The target is the 10 kDa chaperonin, a small partner protein in assisted protein folding. Its binding site spans several strands and their neighboring loops, mixing hydrophobic side chains with charged residues and exposed backbone.

Target sequence: MNIEPIGERVLITPIIQQSKTAGGIYIPSSAKEERNEGIVAAIGTGNNNTALPINIGDHIIYADCKIEEFTYSNQNYIMLNFKDVIAKITKKT

The starting binder is an antibody Fv: VH: EVKLLESGPGLVAPSESLSITCTISGFSLTQDGVSWIRQPPGKGLEWLGVISPDGETEFNSLFKSRLSITRDNSKSQVFLEMDSLQTDDTAMYYCAKGGSTGSILYWGQGTSVTVSS VL: EIVMTQSPKFMSTSIGDRVNITCKATQNVEDYVTWYQQKPGQSPQALIFLANIRFTGVPARFTGSGSGTDFTLTINNVKSEDLADYFCLQSEDEEYTFGSGTKLEIK

Here is the predicted structure of the unmutated complex.
Amino acid sequence: MNIEPIGERVLITPIIQQSKTAGGIYIPSSAKEERNEGIVAAIGTGNNNTALPINIGDHIIYADCKIEEFTYSNQNYIMLNFKDVIAKITKKT
Amino acid sequence: EVKLLESGPGLVAPSESLSITCTISGFSLTQDGVSWIRQPPGKGLEWLGVISPDGETEFNSLFKSRLSITRDNSKSQVFLEMDSLQTDDTAMYYCAKGGSTGSILYWGQGTSVTVSS
Amino acid sequence: EIVMTQSPKFMSTSIGDRVNITCKATQNVEDYVTWYQQKPGQSPQALIFLANIRFTGVPARFTGSGSGTDFTLTINNVKSEDLADYFCLQSEDEEYTFGSGTKLEIK
């Protein structure tokens, strides 16, 4: 299976936040703080052969924007436009 | 398109030094790190070390005293140096690209190094 | 150093079977585990990263699971092209470590 974004679209695997505190107490859904973060799963071809400046596997933050959610091959995805990607989060090594 | 290509000497005499060049394209060495990995014939994979986007290095503690990793950002090249080679250093040597999470997702094709008299 | 104990070392299976390969870390590595497939004569290729995310082009029959110390690569509906060595890697620590590998043969 390959989902190939068209143009400047980016396919993201969302990061699912834990619904419990460290002590095992469930946090109600209404108290969840959604962080707009995900892992790049696929990248569009860009515009006019200009490659998008991110790579598959990157951990990114995206803006509050209209997103397209779906499930394919038992994995949840978000499709968004690169213009709504704000930043890349780097694990310090 | 991310690509990495290793270039090394092929044959090295015992006690001599190894120099391998990794030439990269499709990403910047100031944005993503490059790791070195080796695989002795018929054996598993051994992580050797990494040069991070900021130029800092980390090494496998078993090899640290013999390893150096440097780079030339303007030439898109990373260099592995290894001293005092012995026959058990015979292996396929790979460079590979990390990402923002540290996951290694892109590998070069490898270059074979044989240590023999 | 974090040791990744991979099992089994060797597995022989039939087309259509379900295969599980495990890696156990000596310390919590969160989800920083990547699984690789290495076909004969080739360099390793990423299958699964961050424990459960499929890399581009990887068939859906490959899935990853686990977190913390126990990780599993599952191959559903094994095909003849799945003949390969499989490795895990932890990348949580500054010193990365591979599992010792699993050789998968197809009957």

Binder residues are marked VH or VL, and numbering is sequential along each chain. None of these binders has been made or tested; all structures and outcomes are computed. Each step modifies the template, the best design so far.

Step 1. How are VH K97->S and VL I53->S expected to affect binding?

Result: It is likely much impaired. In the template, VH K97 grazes target N55, and VL I53 rests against target T13 and I39. Serine shortens both side chains, plausibly removing that support, and the variant has no reliable pose.

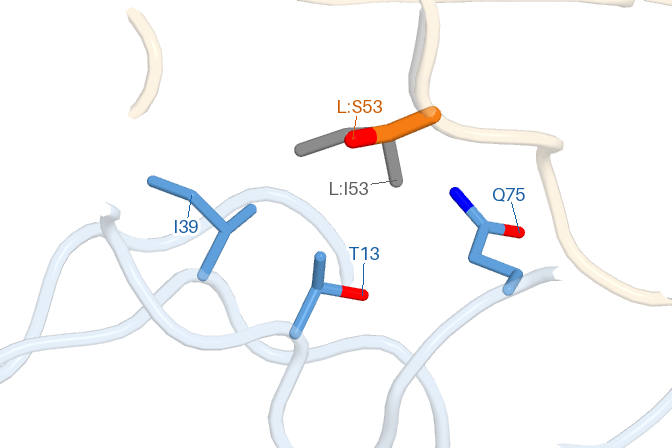
VL I53->S overlaid on the template's pose near target T13, I39 and Q75, with the old side chain gray, the new one orange and target residues blue. Dashes in these pictures mark polar contacts in a single prediction; a bond that most other predictions lack is treated as absent in the text.

Step 2. Does the variant with VH T101->N and VL I53->D retain less affinity than the template?

Result: Yes, far less is predicted. VH T101 normally lies against target H59, while aspartate at VL 53 would bring a charge beside hydrophobic target I39. Either substitution could hurt, and the variant's placement is uncertain.

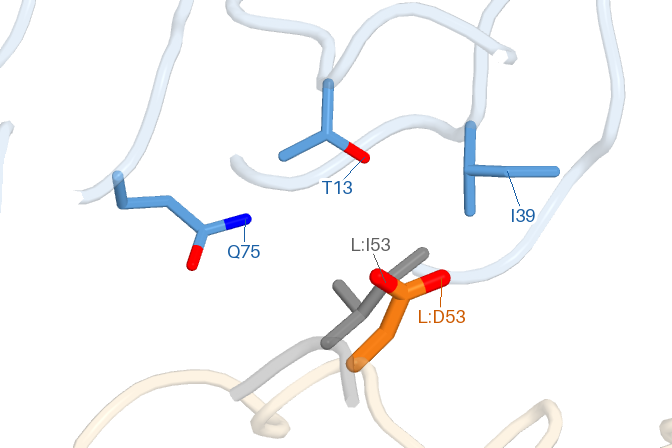
VL I53->D beside target T13, I39 and Q75.

Step 3. Does combining VH S100->Y with VL T56->S outperform the template?

Result: No, it is predicted to underperform badly. VH S100, in CDR-H3, nestles against target D58 and K88 and hydrogen-bonds to the backbone of target H59, I89 and K91. Tyrosine may not fit there, although trimming VL T56 could also cost contact with target I56. No dependable pose settles the matter.

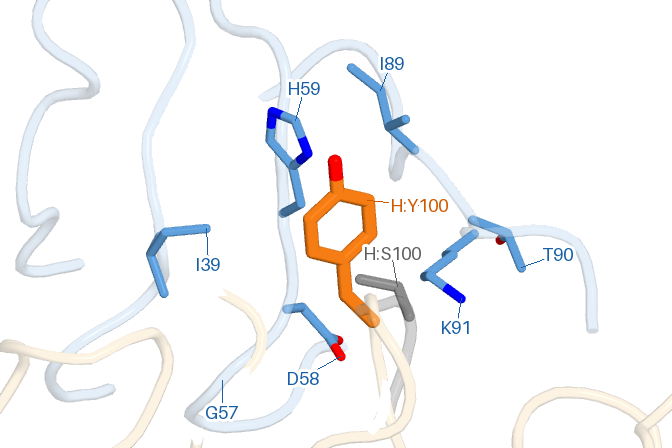
VH S100->Y overlaid on the template's pose among target D58, H59, I89 and K91.

Step 4. How would VH G26->A and VL Y32->W change engagement with the target?

Result: Modelled engagement weakens sharply. VH G26 only brushes target N55, while VL Y32 leans on target K91. A larger ring or the loss of glycine's flexibility might be responsible, but the variant cannot be placed reliably.

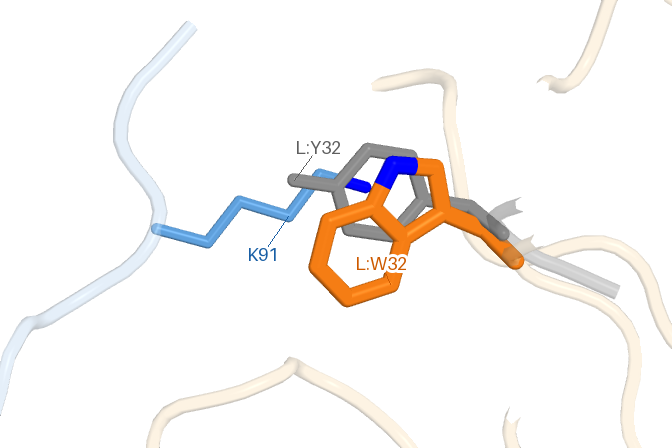
VL Y32->W beside target K91.

Step 5. What is the expected outcome of VH Y106->I?

Result: Binding is likely impaired. This CDR-H3 tyrosine makes only glancing contact with target I56, and the variant's pose is uncertain, so the contacts do not explain the loss. A flat ring may support the loop better than a branched side chain.

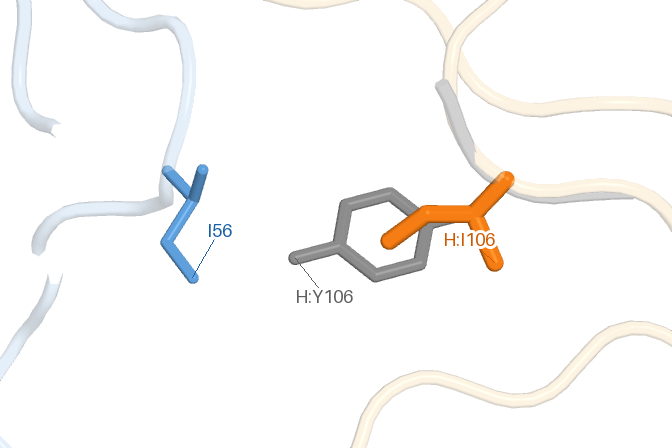
VH Y106->I overlaid on the template's pose near target I56.

Step 6. Do VH T101->N and VH I104->V cost affinity?

Result: Yes, the predicted loss is large. VH T101 touches target H59, whereas VH I104 has no lasting target contact, so any effect there is probably indirect. The variant yields no trustworthy pose.

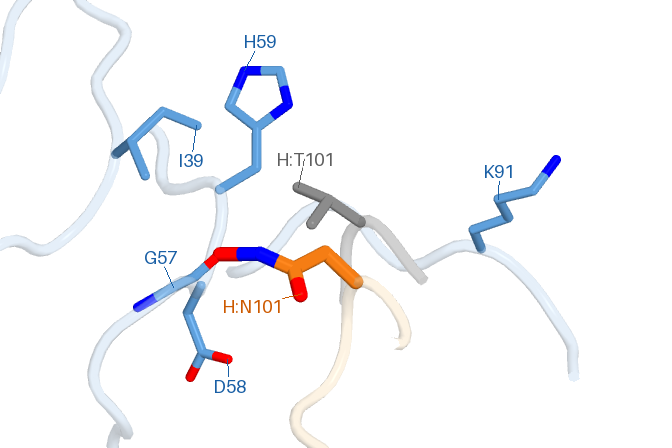
VH T101->N near target G57, D58 and H59.

Step 7. Does VL N52->L improve on the template?

Result: No, predicted binding is on par. The CDR-L2 asparagine just reaches target Q75, and leucine finds no consistent partner, suggesting a peripheral position. The starting design remains the template.

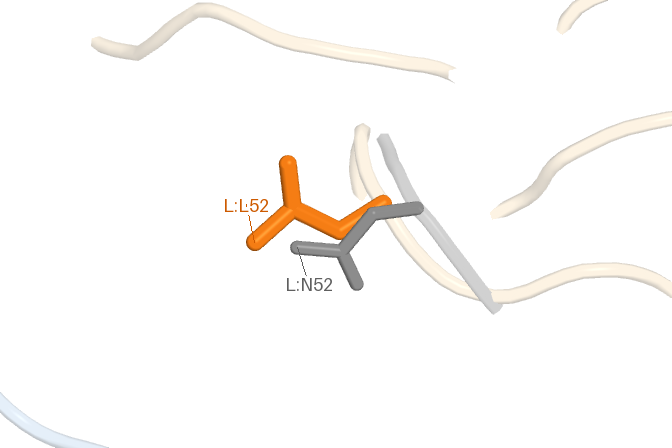
VL N52->L, with no target residue close enough to draw.

Step 8. How would VH T101->N alone change engagement?

Result: Computed engagement weakens greatly, so this substitution could by itself account for steps 2 and 6. Threonine sits against target H59, where asparagine's longer amide may fit poorly, though there is no reliable pose to confirm it.

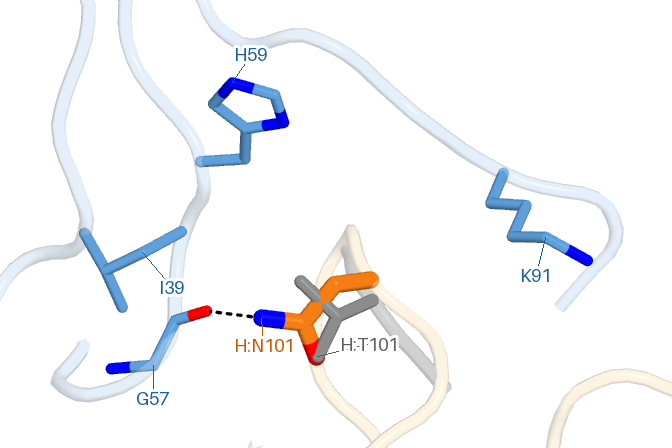
VH T101->N near target I39, G57, H59 and K91.

Step 9. What should we expect from VL F55->L with VL E94->A?

Result: Binding likely improves, and this becomes the template. Leucine touches target I56 more lightly than phenylalanine does, and VL 94 has no stable target contact in either form. Elsewhere, VL R54 gains a backbone hydrogen bond to target Q75 and VL T56 meets target Y77, while VH D32 loses its hydrogen bond to target N55. CDR-L2 may be settling differently, but neither substitution can take sole credit.

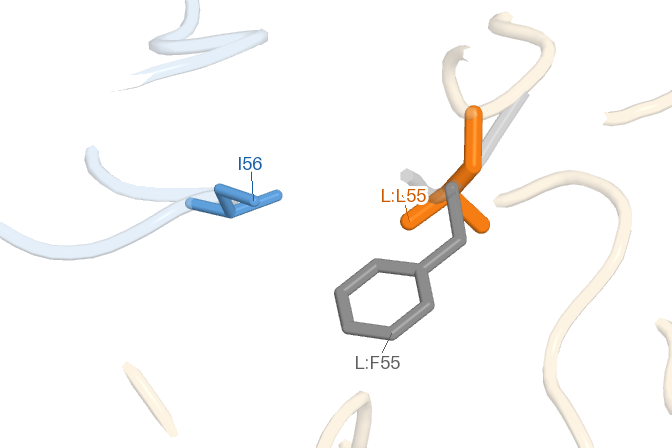
VL F55->L beside target I56.

Step 10. Does the VH G99->A variant retain less affinity than the template?

Result: No, it is predicted to hold more, and it is carried forward. Glycine scarcely reaches target D58, whereas alanine presses against target G57. Its methyl group probably fills space left open by the target glycine's lack of a side chain.

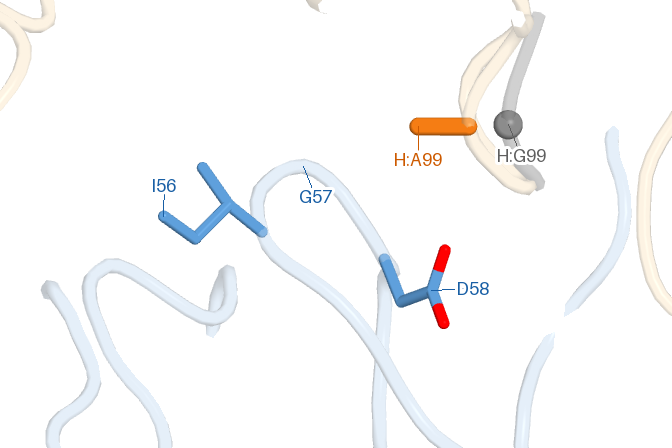
VH G99->A beside target I56, G57 and D58.

Step 11. Does pairing VL T56->I with VL S91->T beat the template?

Result: Yes, predicted binding is stronger, and both are kept. Isoleucine preserves threonine's contact with target Y77 and adds target N2, I3 and A41, a largely hydrophobic patch that should suit it. VL 91, by now only skimming target K91, regains the backbone hydrogen bond it has in the starting design. Together these gains apparently outweigh losing VL I53's contact with target T13 and VL G57's hydrogen bond to target N2.

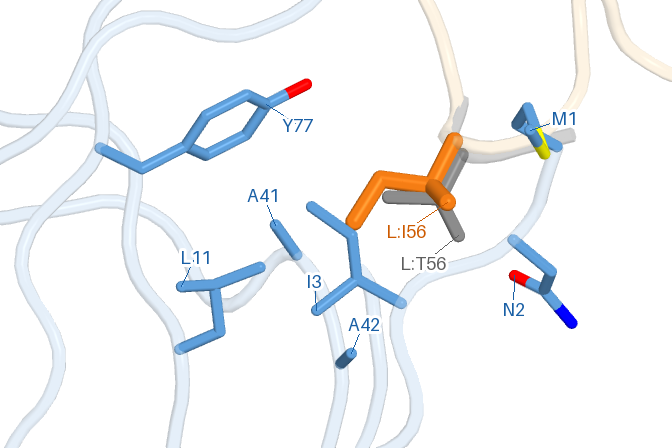
VL T56->I among target N2, I3, A41 and Y77.

Step 12. How would VH T101->S alter engagement?

Result: Modelled engagement is essentially unchanged, and the template stays. Threonine now hydrogen-bonds to the backbone of target G57. Serine keeps that bond and adds one between the two backbones, but gives up packing against target H59. VL I53 also recovers target T13. A small hydroxyl side chain seems to be what suits VH 101.

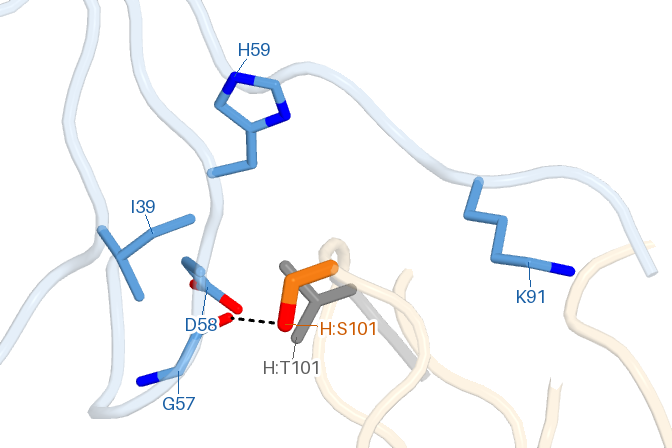
VH T101->S near target G57, D58 and H59.

Step 13. What is the expected effect of VH S52->W?

Result: Binding is likely comparable, so the substitution is not kept. Tryptophan turns a faint CDR-H2 contact with target T93 into firm packing, and VL I56 picks up target L11. Covering the target's last residue may be worth little because chain ends tend to be mobile.

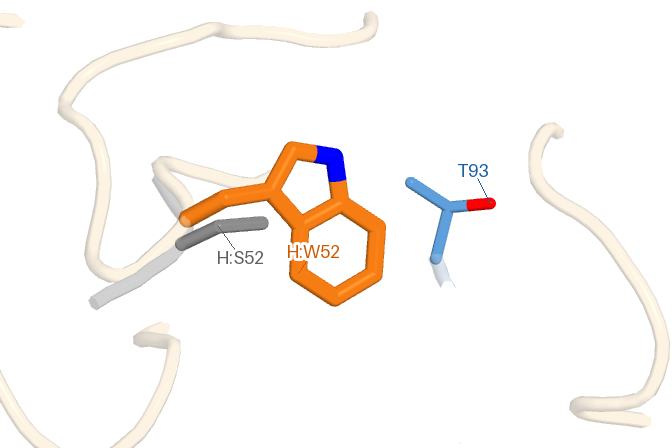
VH S52->W beside target T93.

Step 14. Do VL Y32->R and VL R54->F leave less affinity than the template has?

Result: Yes, much less is predicted. Arginine at VL 32 still lies along target K91 but brings like charges together. Phenylalanine at VL 54 rests on target Q75, forfeiting hydrogen bonds to that residue and to the backbone of target S73. Either could explain the drop.

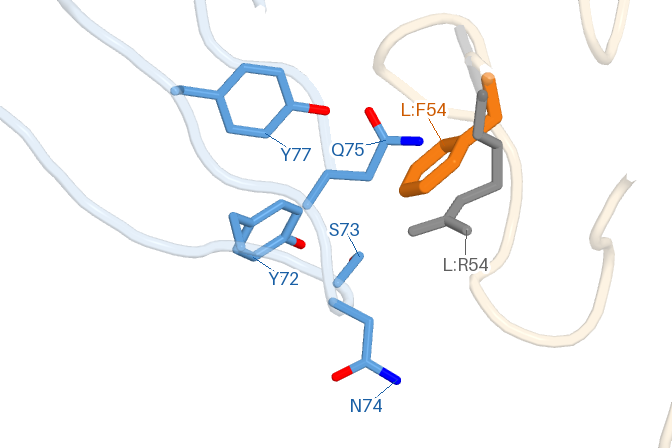
VL R54->F near target S73, N74 and Q75.

Step 15. Does VH T101->N with VH L105->W outperform the template?

Result: No, predicted binding falls far short, with no credible pose. Asparagine again replaces the threonine that engages target G57 and H59. Tryptophan might crowd target I56, where VH L105 sits, but its effect cannot be separated from the asparagine's.

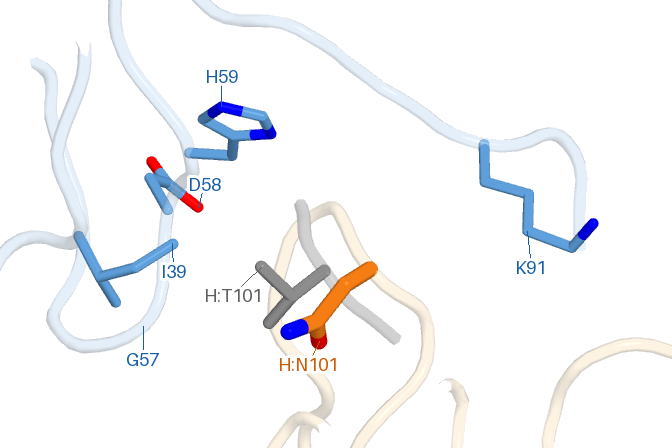
VH T101->N beside target I39, G57 and H59.

Step 16. How would VH Y106->F and VL I56->V affect engagement?

Result: Computed engagement stays level, and the template is retained. Phenylalanine keeps tyrosine's contact with target I56 and adds target N55, which VH K97 lets go. Valine reaches the same patch as isoleucine. Preserving aromatic and branched hydrophobic character, respectively, appears sufficient.

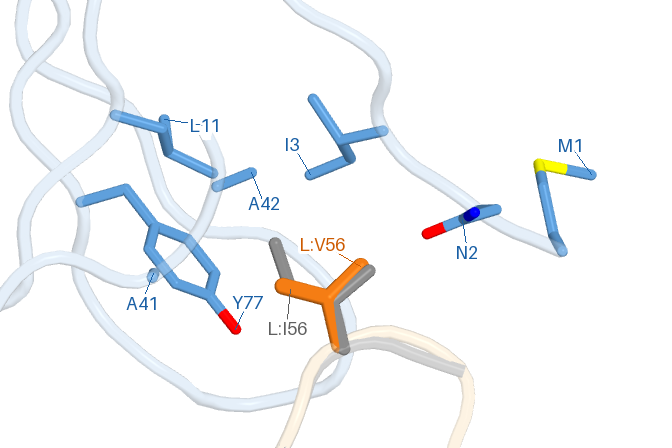
VL I56->V among target N2, I3, A41 and Y77.

Step 17. What outcome is expected for VH T101->I with VL F49->D?

Result: Binding is likely far weaker. Isoleucine still touches target H59 but lacks the hydroxyl to bond with target G57. VL F49, a framework residue, covers target I39 and G57, whereas aspartate hardly reaches target I39 and puts a charge by a nonpolar surface. VL I53 also shifts from target I39 to T13, and VL I56 loses target N2 and A41. Both substitutions may contribute.

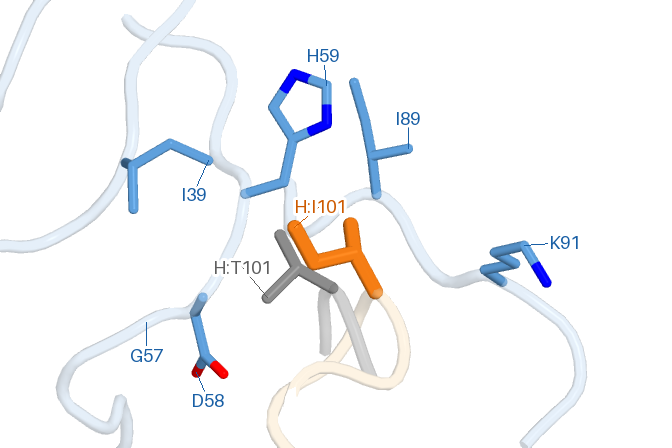
VH T101->I near target I39, G57 and H59.

The best design comes from step 11 and carries VH G99->A with VL F55->L, T56->I, S91->T and E94->A. It is predicted to bind far better than the start, with moderate confidence in its modelled interface.

Final sequence: VH: EVKLLESGPGLVAPSESLSITCTISGFSLTQDGVSWIRQPPGKGLEWLGVISPDGETEFNSLFKSRLSITRDNSKSQVFLEMDSLQTDDTAMYYCAKGASTGSILYWGQGTSVTVSS VL: EIVMTQSPKFMSTSIGDRVNITCKATQNVEDYVTWYQQKPGQSPQALIFLANIRLIGVPARFTGSGSGTDFTLTINNVKSEDLADYFCLQTEDAEYTFGSGTKLEIK

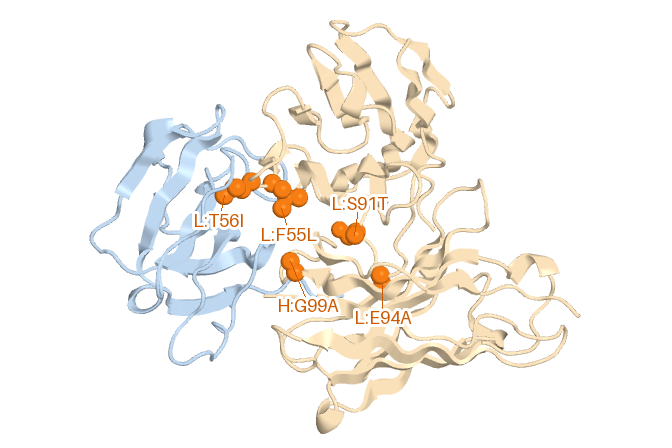
The final complex, with the target pale blue, the binder pale orange and side chains that differ from the start as orange spheres.

For this target, the predictions favor small CDR-H3 residues against the backbone around target G57 to H59: alanine at VH 99, serine at VH 100, and threonine or serine at VH 101. Around them they favor hydrophobic cover, with VL F49, L50 and I53 on target I39, VH L105 and an aromatic VH 106 on target I56, and isoleucine or valine at VL 56 against target I3, A41 and Y77. Hydrogen bonds complete the interface, from VL R54 to target S73 and Q75, and from the backbone of VL T91 and E92 to target K91.

The clearest things to avoid are asparagine at VH 101 and isoleucine at VH 106, each predicted to weaken binding alone. Bulk at VH 100, serine or aspartate at VL 53, aspartate at VL 49, and replacing VL Y32 or R54 also look unfavorable, though that evidence comes only from paired substitutions.